Researcher: What surface of the target does the binder cover?

Modeller: A stretch of helices and adjoining loops, rich in charged side chains with a few exposed leucines. The target is an HTH araC/xylS-type domain-containing protein from Steroidobacteraceae. Every structure and outcome here is predicted, and none is measured.

Researcher: The target sequence is: MNQQMPFTAQIVPSVSSPPRPELPLWKSRRVKEYIDSNLDRPIRNSELADVARLSRSHFCRAFHNSTGNPPHEYIIRRRIERAQQLMRSTRTPLNQIALECGLVDQAHLARLFRRIVGVTPRAWRTAQVGTT

The starting binder, a nanobody numbered sequentially along its chain, is: QVQLVESGGGLVRTGGSLRLSCAASGSILSRNNVKWYRQAPGLQREWIATIITSGAVFYASSVEGRFTGSRENEETVYLYLNNLEPEDTAVYYCEVGIRGTRLSYWGQGTQVTVSS

Predicted structure:
């Protein structure tokens, strides 16, 4: 004998977790352009929050939800991408590329580059020269 | 002490071209990245280009393909504005940021007006 529950308890999904805040596309675009225009200098979360017209805590959560990365990690990835562009399009030495990308020195570039790209900057650049 | 001077703005028709200059004495422009911004009335300032010390240039998507930045010499950089549209009407500023710091210097701006 199969007995149904005598009452239907509507299991309302817990709403104690608010909807994930996200940045509207136009705010996200403005923040990303601000980042790209300032990669060669220190960038603070308060500056990005001001661009977005949000509190710092709200901005950091919304940015992470919209882009998949916290602001500091997003900035690092953009710096590495710019380093790759400079390695491909110029003959600039790696130590100078690090400074142009807002990194402390060549060692700092190499550590972040290996973490994100998976190989050293020198090895990566050598592989690019083989395809030119 | 540091004086950046923009020039070359003016009134042009849609489709026209202008060359903007940013000048400063000494080596401040040659030792640092130079950025171009613009600000239309009532809007936030918009980054449009960064001229790296090596000469490489990065552009905002709104101007890529139409604007070209270059270094003339130690004391002058240019921004060439081509295929101008009324939406490009703004005051254009150059800015030089001291590498690795948050210190920067700005010019007073030069007006660009694009008529239909």
């Amino acid at each position: 004998m199969n007995q149904q529950m005598p009452f239907t308890a509507q299991i309302v999904p817990s709403v104690s977790s608010p909807p994930r805040p996200e940045l509207p596309l136009w705010k996200s675009r403005r923040v990303k352009e601000y980042i790209d225009s300032n990669l060669d200098r220190p960038i603070r979360n308060s500056e990005l929050a001001d661009v977005a017209r949000l509190s710092r805590s709200h901005f950091c959560r919304a940015f992470h939800n919209s882009t998949g990365n916290p602001p500091h990690e997003y900035i690092i990835r953009r710096r590495i991408e710019r380093a790759q562009q400079l390695m491909r399009s110029t003959r600039t030495p790696l130590n100078q590329i690090a400074l142009e990308c807002g990194l402390v020195d060549q060692a700092h570039l190499a550590r972040l580059f290996r973490r994100i790209v998976g190989v050293t900057p020198r090895a990566w650049r050598t592989a690019q020269v083989g395809t030119t | 002490q540091v004086q950046l001077v923009e020039s070359g703005g003016g009134l042009v028709r849609t489709g026209g071209s202008l060359r903007l200059s940013c000048a400063a004495s000494g080596s401040i422009l040659s030792r640092n990245n130079v950025k171009w911004y613009r600000q239309a009335p009532g809007l936030q300032r918009e980054w449009i280009a960064t001229i790296i010390t090596s000469g490489a240039v990065f552009y905002a998507s709104s101007v890529e393909g139409r604007f070209t930045g270059s270094r003339e010499n130690e004391e002058t950089v240019y921004l060439y504005l081509n295929n101008l549209e009324p939406e490009d009407t703004a005051v254009y500023y150059c800015e030089v940021g001291i590498r690795g710091t948050r210190l920067s210097y700005w010019g007073q701006g030069t007006q660009v007006t694009v008529s239909s």

How do they meet?

Modeller: The binder's CDR1 and CDR3 meet the target's loop from Asp40 to Arg44, largely through salt bridges and hydrogen bonds. CDR2 lies against the target's helical Arg82, Gln85, Leu86 and Glu100.

Researcher: Should K35E+R102H go into the affinity-maturation round?

Modeller: No, it is predicted to undermine binding. In CDR1, Lys35 forms a salt bridge with the target's Asp40 and hydrogen-bonds to the Ser37 backbone. In CDR3, Arg102 pairs with the target's Glu47 and hydrogen-bonds to the Pro42 backbone. The candidate has no reliable pose, but glutamate would repel Asp40, and histidine is shorter than arginine and mostly neutral. The start remains the current lead.

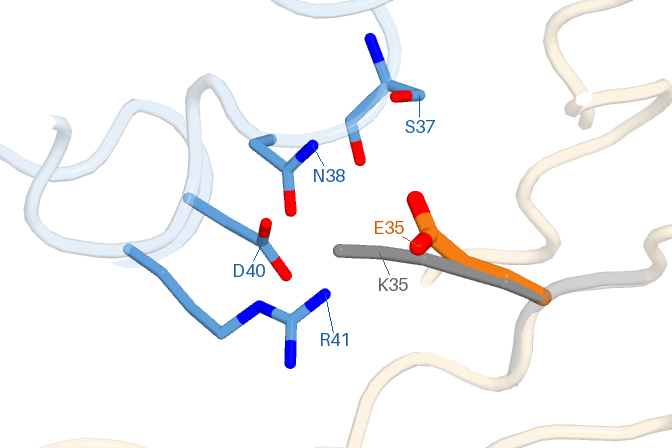
K35E overlaid on the starting pose near the target's Ser37, Asp40 and Arg41, with the old side chain gray, the new one orange and target residues blue. Only one of the repeated predictions is pictured each time, with dashes for its possible hydrogen bonds; only those that persist from model to model count as bonds in the text.

Researcher: Is G97K+R102K worth synthesizing if my goal is tighter binding?

Modeller: No, it is expected to bind worse, and its placement is uncertain. Gly97 in CDR3 grazes the target's Arg41, so lysine might bring like charges together. Lys102 keeps arginine's charge but offers fewer hydrogen bonds. Either swap could be responsible.

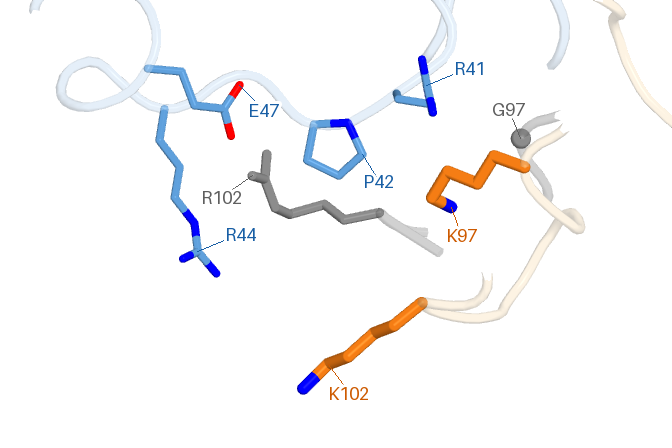
G97K+R102K overlaid on the starting pose, with the target's Arg41, Pro42, Arg44 and Glu47.

Researcher: Say whether T50R raises binding.

Modeller: It doesn't; it lowers predicted binding. Thr50 in CDR2 just brushes the target's Ser37. The arginine version finds no dependable pose, perhaps because a long, charged side chain doesn't fit there.

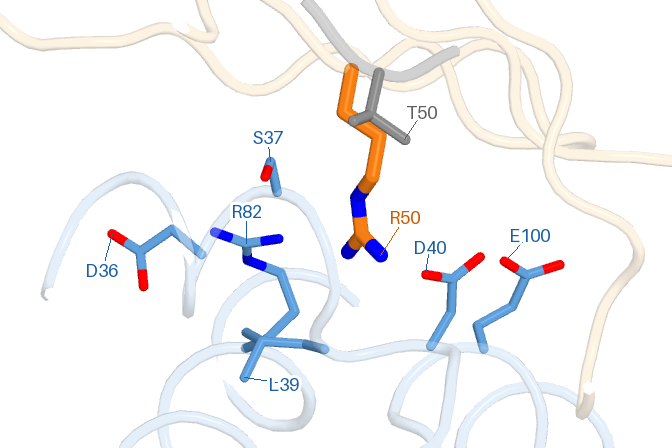
T50R near the target's Asp36, Ser37, Asp40 and Arg82.

Researcher: Does S54K+G100N reduce how well the binder holds onto the target?

Modeller: Yes, the modelled hold is reduced, with no clear binding position. Ser54 in CDR2 lightly touches the target's Thr92 and Glu100, and Gly100 in CDR3 skims its Asp40 and Pro42. Both swaps add bulk, but such faint contacts don't explain the loss.

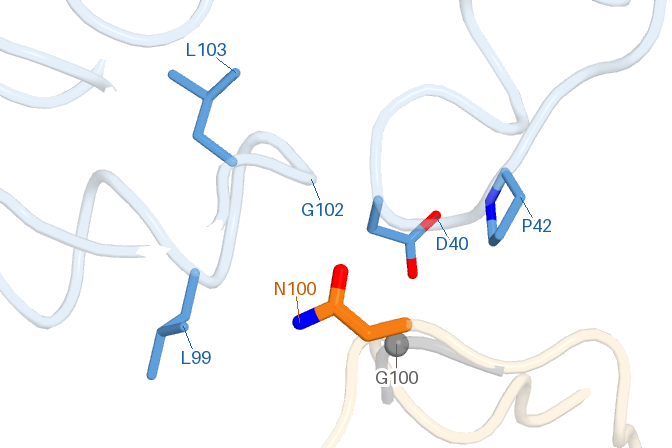
G100N near the target's Asp40, Pro42 and Leu99.

Researcher: Does T101L+R102K represent an improvement in binding?

Modeller: No, the prediction is a regression, without a trustworthy pose. Thr101 in CDR3 only grazes the target's Arg41 and Pro42, a largely polar setting for leucine. Lysine may also fail to span Pro42 and Glu47 as Arg102 does, though the two effects can't be separated.

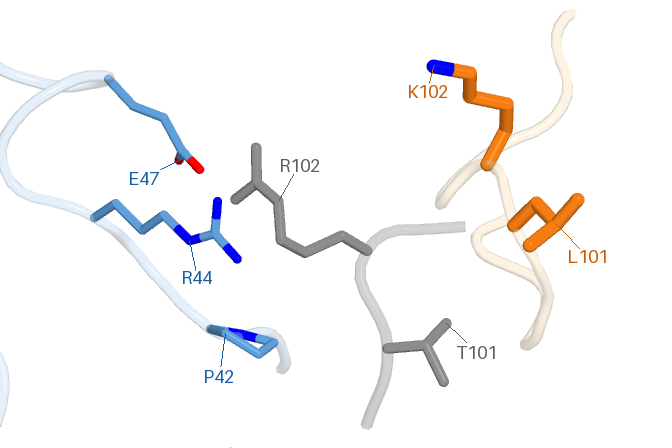
T101L+R102K overlaid on the starting pose, with the target's Pro42, Arg44 and Glu47.

Researcher: Does E95D+G100F leave binding intact?

Modeller: No, it impairs predicted binding and leaves the pose unresolved. Glu95 in CDR3 makes a salt bridge with the target's Arg41, which aspartate, one carbon shorter, may not reach. Phenylalanine in place of Gly100 could also crowd the target or restrict the CDR3 backbone.

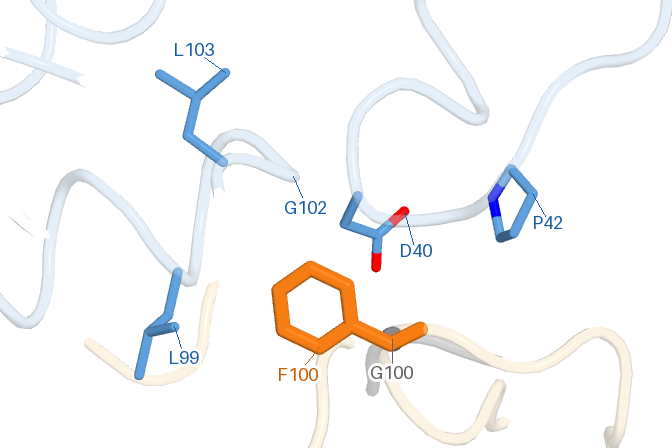
G100F near the target's Asp40, Pro42 and Leu99.

Researcher: Should F58M+G97S go forward to affinity maturation?

Modeller: No, it seems to weaken binding in the model, which can't place it confidently. Phe58 in CDR2 rests against the target's Arg82, Gln85 and Leu86, and flexible methionine may replace that flat ring poorly. Serine also adds a side chain near the target's Arg41, so the cause stays open.

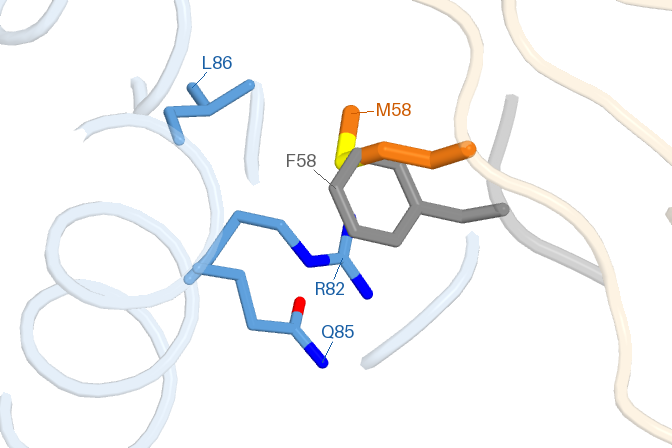
F58M with the target's Arg82, Gln85 and Leu86.

Researcher: Is K35S+I52H worth making for tighter binding?

Modeller: No, it is predicted to bind worse, and no convincing pose emerges. Serine can't reproduce Lys35's salt bridge to the target's Asp40. Histidine puts a polar ring where Ile52 in CDR2 leans on the target's Glu100, with unknown effect.

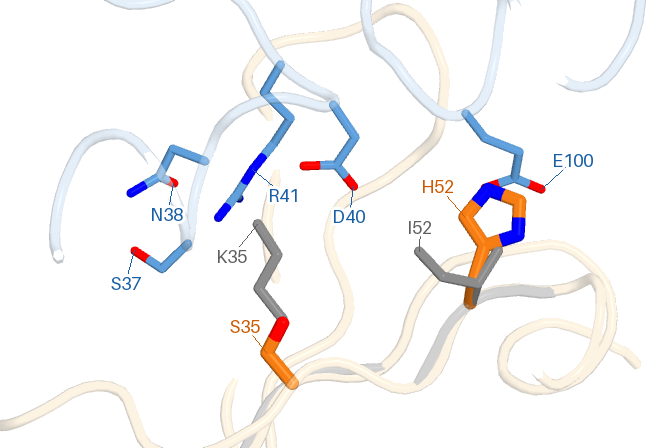
K35S+I52H overlaid on the starting pose, with the target's Ser37, Asp40, Arg41 and Glu100.

Researcher: Say whether F58Y+G100H raises binding.

Modeller: It doesn't; computed binding falls and the pose is uncertain. Tyrosine adds only a hydroxyl to the ring lying on the target's Arg82, Gln85 and Leu86. Histidine replaces Gly100, and losing that glycine is a plausible but unproven cause. The start is still the current lead.

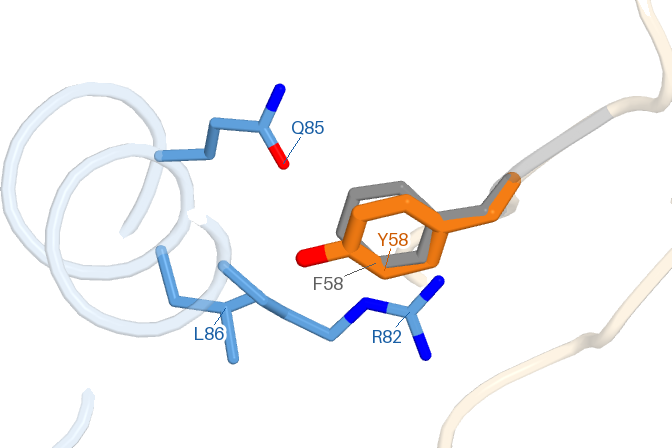
F58Y overlaid on the starting pose, with the target's Arg82, Gln85 and Leu86.

Researcher: Does I52Y reduce the binder's hold?

Modeller: No, the predicted hold becomes far firmer. Ile52 packs only against the target's Glu100. Tyr52 keeps that contact, extends over Arg82 and Leu86, and hydrogen-bonds to Arg82. The binder's Thr53 also gains a hydrogen bond to the target's Gln96. Tyrosine probably suits this mixed patch because its large ring covers nonpolar surface while it can also bond to a polar partner. This becomes the current lead.

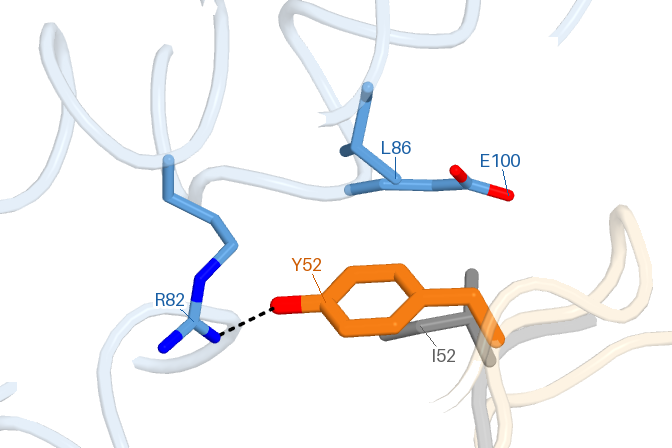
I52Y with the target's Arg82, Leu86 and Glu100.

Researcher: Is T53V+E95P an improvement on that?

Modeller: No, it is a predicted regression. Valine lacks Thr53's hydroxyl, so the hydrogen bonds to the target's Gln96 and Glu100 give way to a light touch. Proline loses Glu95's salt bridge to Arg41 and makes no lasting contact. The binder's Ser54 gains a backbone hydrogen bond to Glu100, but its Arg102 now sits near the like-charged Arg41. The lost polar links probably outweigh that gain.

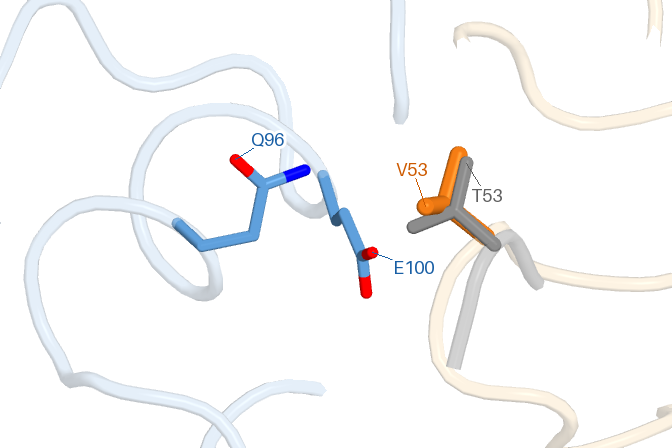
T53V with the target's Gln96 and Glu100.

Researcher: Does Y52D+E95D leave binding intact?

Modeller: No, predicted binding is much worse, with no credible pose. Asp52 gives up the ring that covers the target's Arg82, Leu86 and Glu100, and could repel Glu100. That is a likely cause, though shortening Glu95 may also cost the bridge to Arg41.

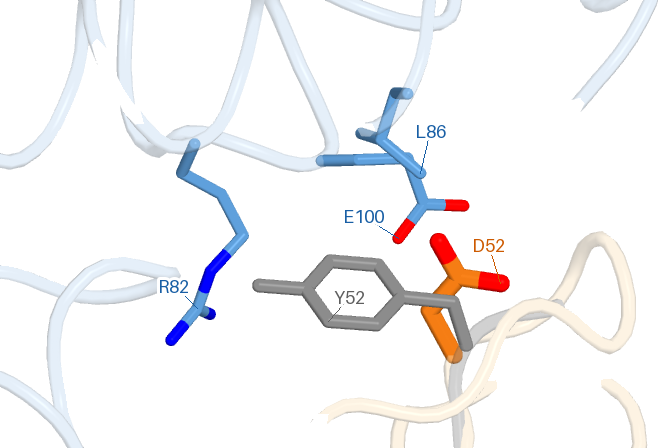
Y52D with the target's Arg82, Leu86 and Glu100.

Researcher: Should A56F+F58Y go into the maturation round?

Modeller: Yes, it is predicted to boost binding. Ala56 in CDR2 hardly reaches the target's Leu86, Ser89 and Thr90, whereas Phe56 packs against Gln85, Leu86 and Ser89. Tyr58 keeps Arg82 and Gln85, trades Leu86 for Asp36, and hydrogen-bonds to Arg78. The binder's Arg99 also gains a salt bridge to the target's Glu100.

The rings appear to cover the helix more fully, though neither earns the credit alone. The earlier loss with F58Y may therefore reflect G100H or the absence of Tyr52 and Phe56. Both swaps join I52Y in the current lead.

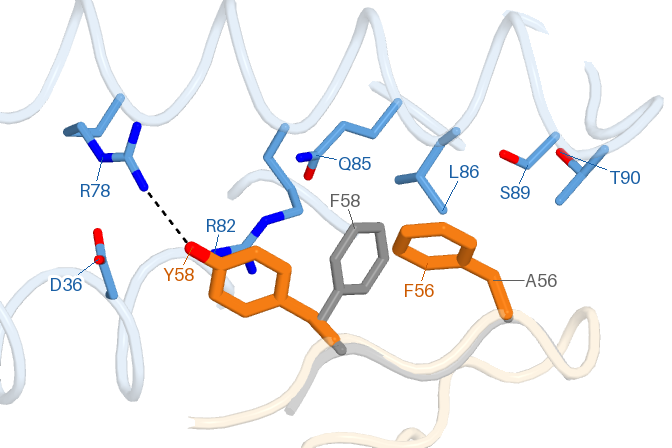
A56F+F58Y with the target's Asp36, Arg78, Arg82, Gln85, Leu86 and Ser89.

Researcher: Is V57T+R99Y worth synthesizing for tighter binding?

Modeller: Yes, the prediction makes it likely worth it. Position 57 in CDR2 has no stable target contact before or after. In CDR3, Tyr99 exchanges Arg99's salt bridge for packing against the target's Leu99 and Glu100. The binder's Phe56 gains contact with Thr90, while its Thr53 loses the bond to Gln96. Extra packing might help, but the contacts don't settle it. Both swaps enter the current lead.

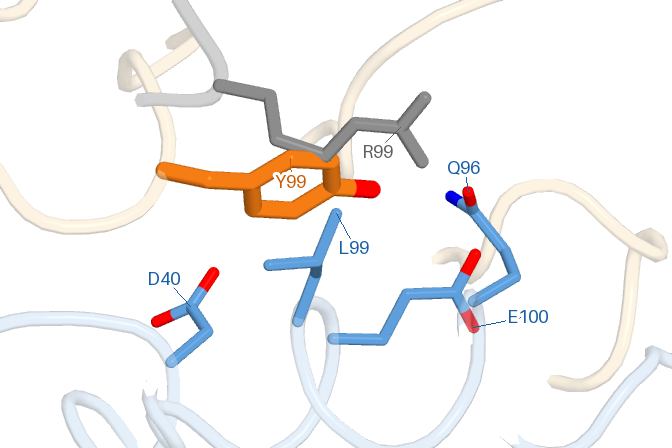
R99Y with the target's Asp40, Gln96, Leu99 and Glu100.

Researcher: Say whether Y99N raises binding.

Modeller: It doesn't; predicted binding is about flat, so the current lead stays. Asn99 loses the ring's packing and only grazes the target's Glu100. Elsewhere, the binder's Tyr58 picks up contact with Asp36, and its Arg102 with Arg44. The ring thus looks dispensable, and the previous gain may owe more to removing arginine or to Thr57.

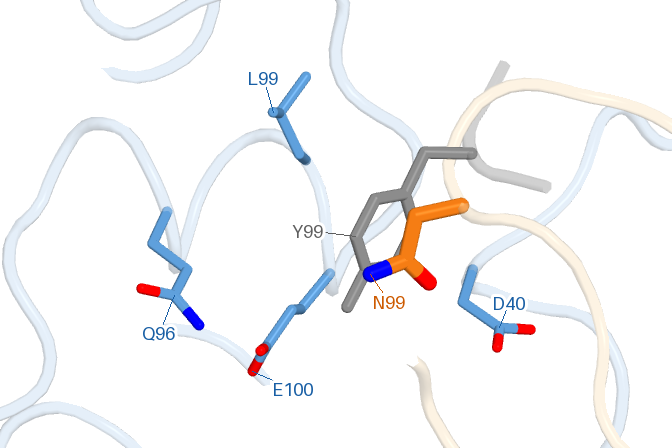
Y99N with the target's Asp40, Gln96, Leu99 and Glu100.

Researcher: Which design is best overall?

Modeller: The one carrying I52Y+A56F+V57T+F58Y+R99Y. It is predicted to bind far better than the start, with a confidently modelled interface.

Its sequence is: QVQLVESGGGLVRTGGSLRLSCAASGSILSRNNVKWYRQAPGLQREWIATIYTSGFTYYASSVEGRFTGSRENEETVYLYLNNLEPEDTAVYYCEVGIYGTRLSYWGQGTQVTVSS

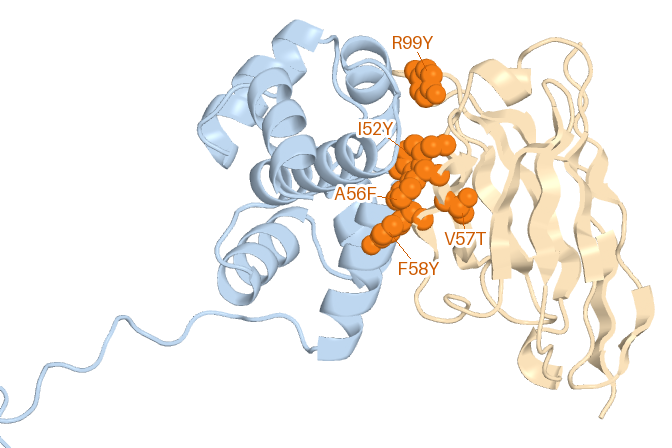
The final complex, with the target pale blue, the binder pale orange and side chains that differ from the start as orange spheres.

Researcher: What does this target want from a binder?

Modeller: The predictions favor aromatic CDR2 side chains over the target's helices. The clearest case is Tyr52, covering Arg82, Leu86 and Glu100. Phe56 against Leu86, Ser89 and Thr90, and Tyr58 bonding to Arg78, are favored as a pair. Position 99 accepts tyrosine or asparagine.

They also favor keeping the polar links: the binder's Asn33 and Lys35 to the target's Asp40, Thr53 to Glu100, Glu95 to Arg41, and Arg102 to Pro42 and Glu47. They weigh against arginine at 50, and more tentatively against aspartate at 52, shortening or recharging the salt-bridge residues, and replacing Gly97 or Gly100. Those tentative warnings rest on paired swaps, so the individual costs remain uncertain.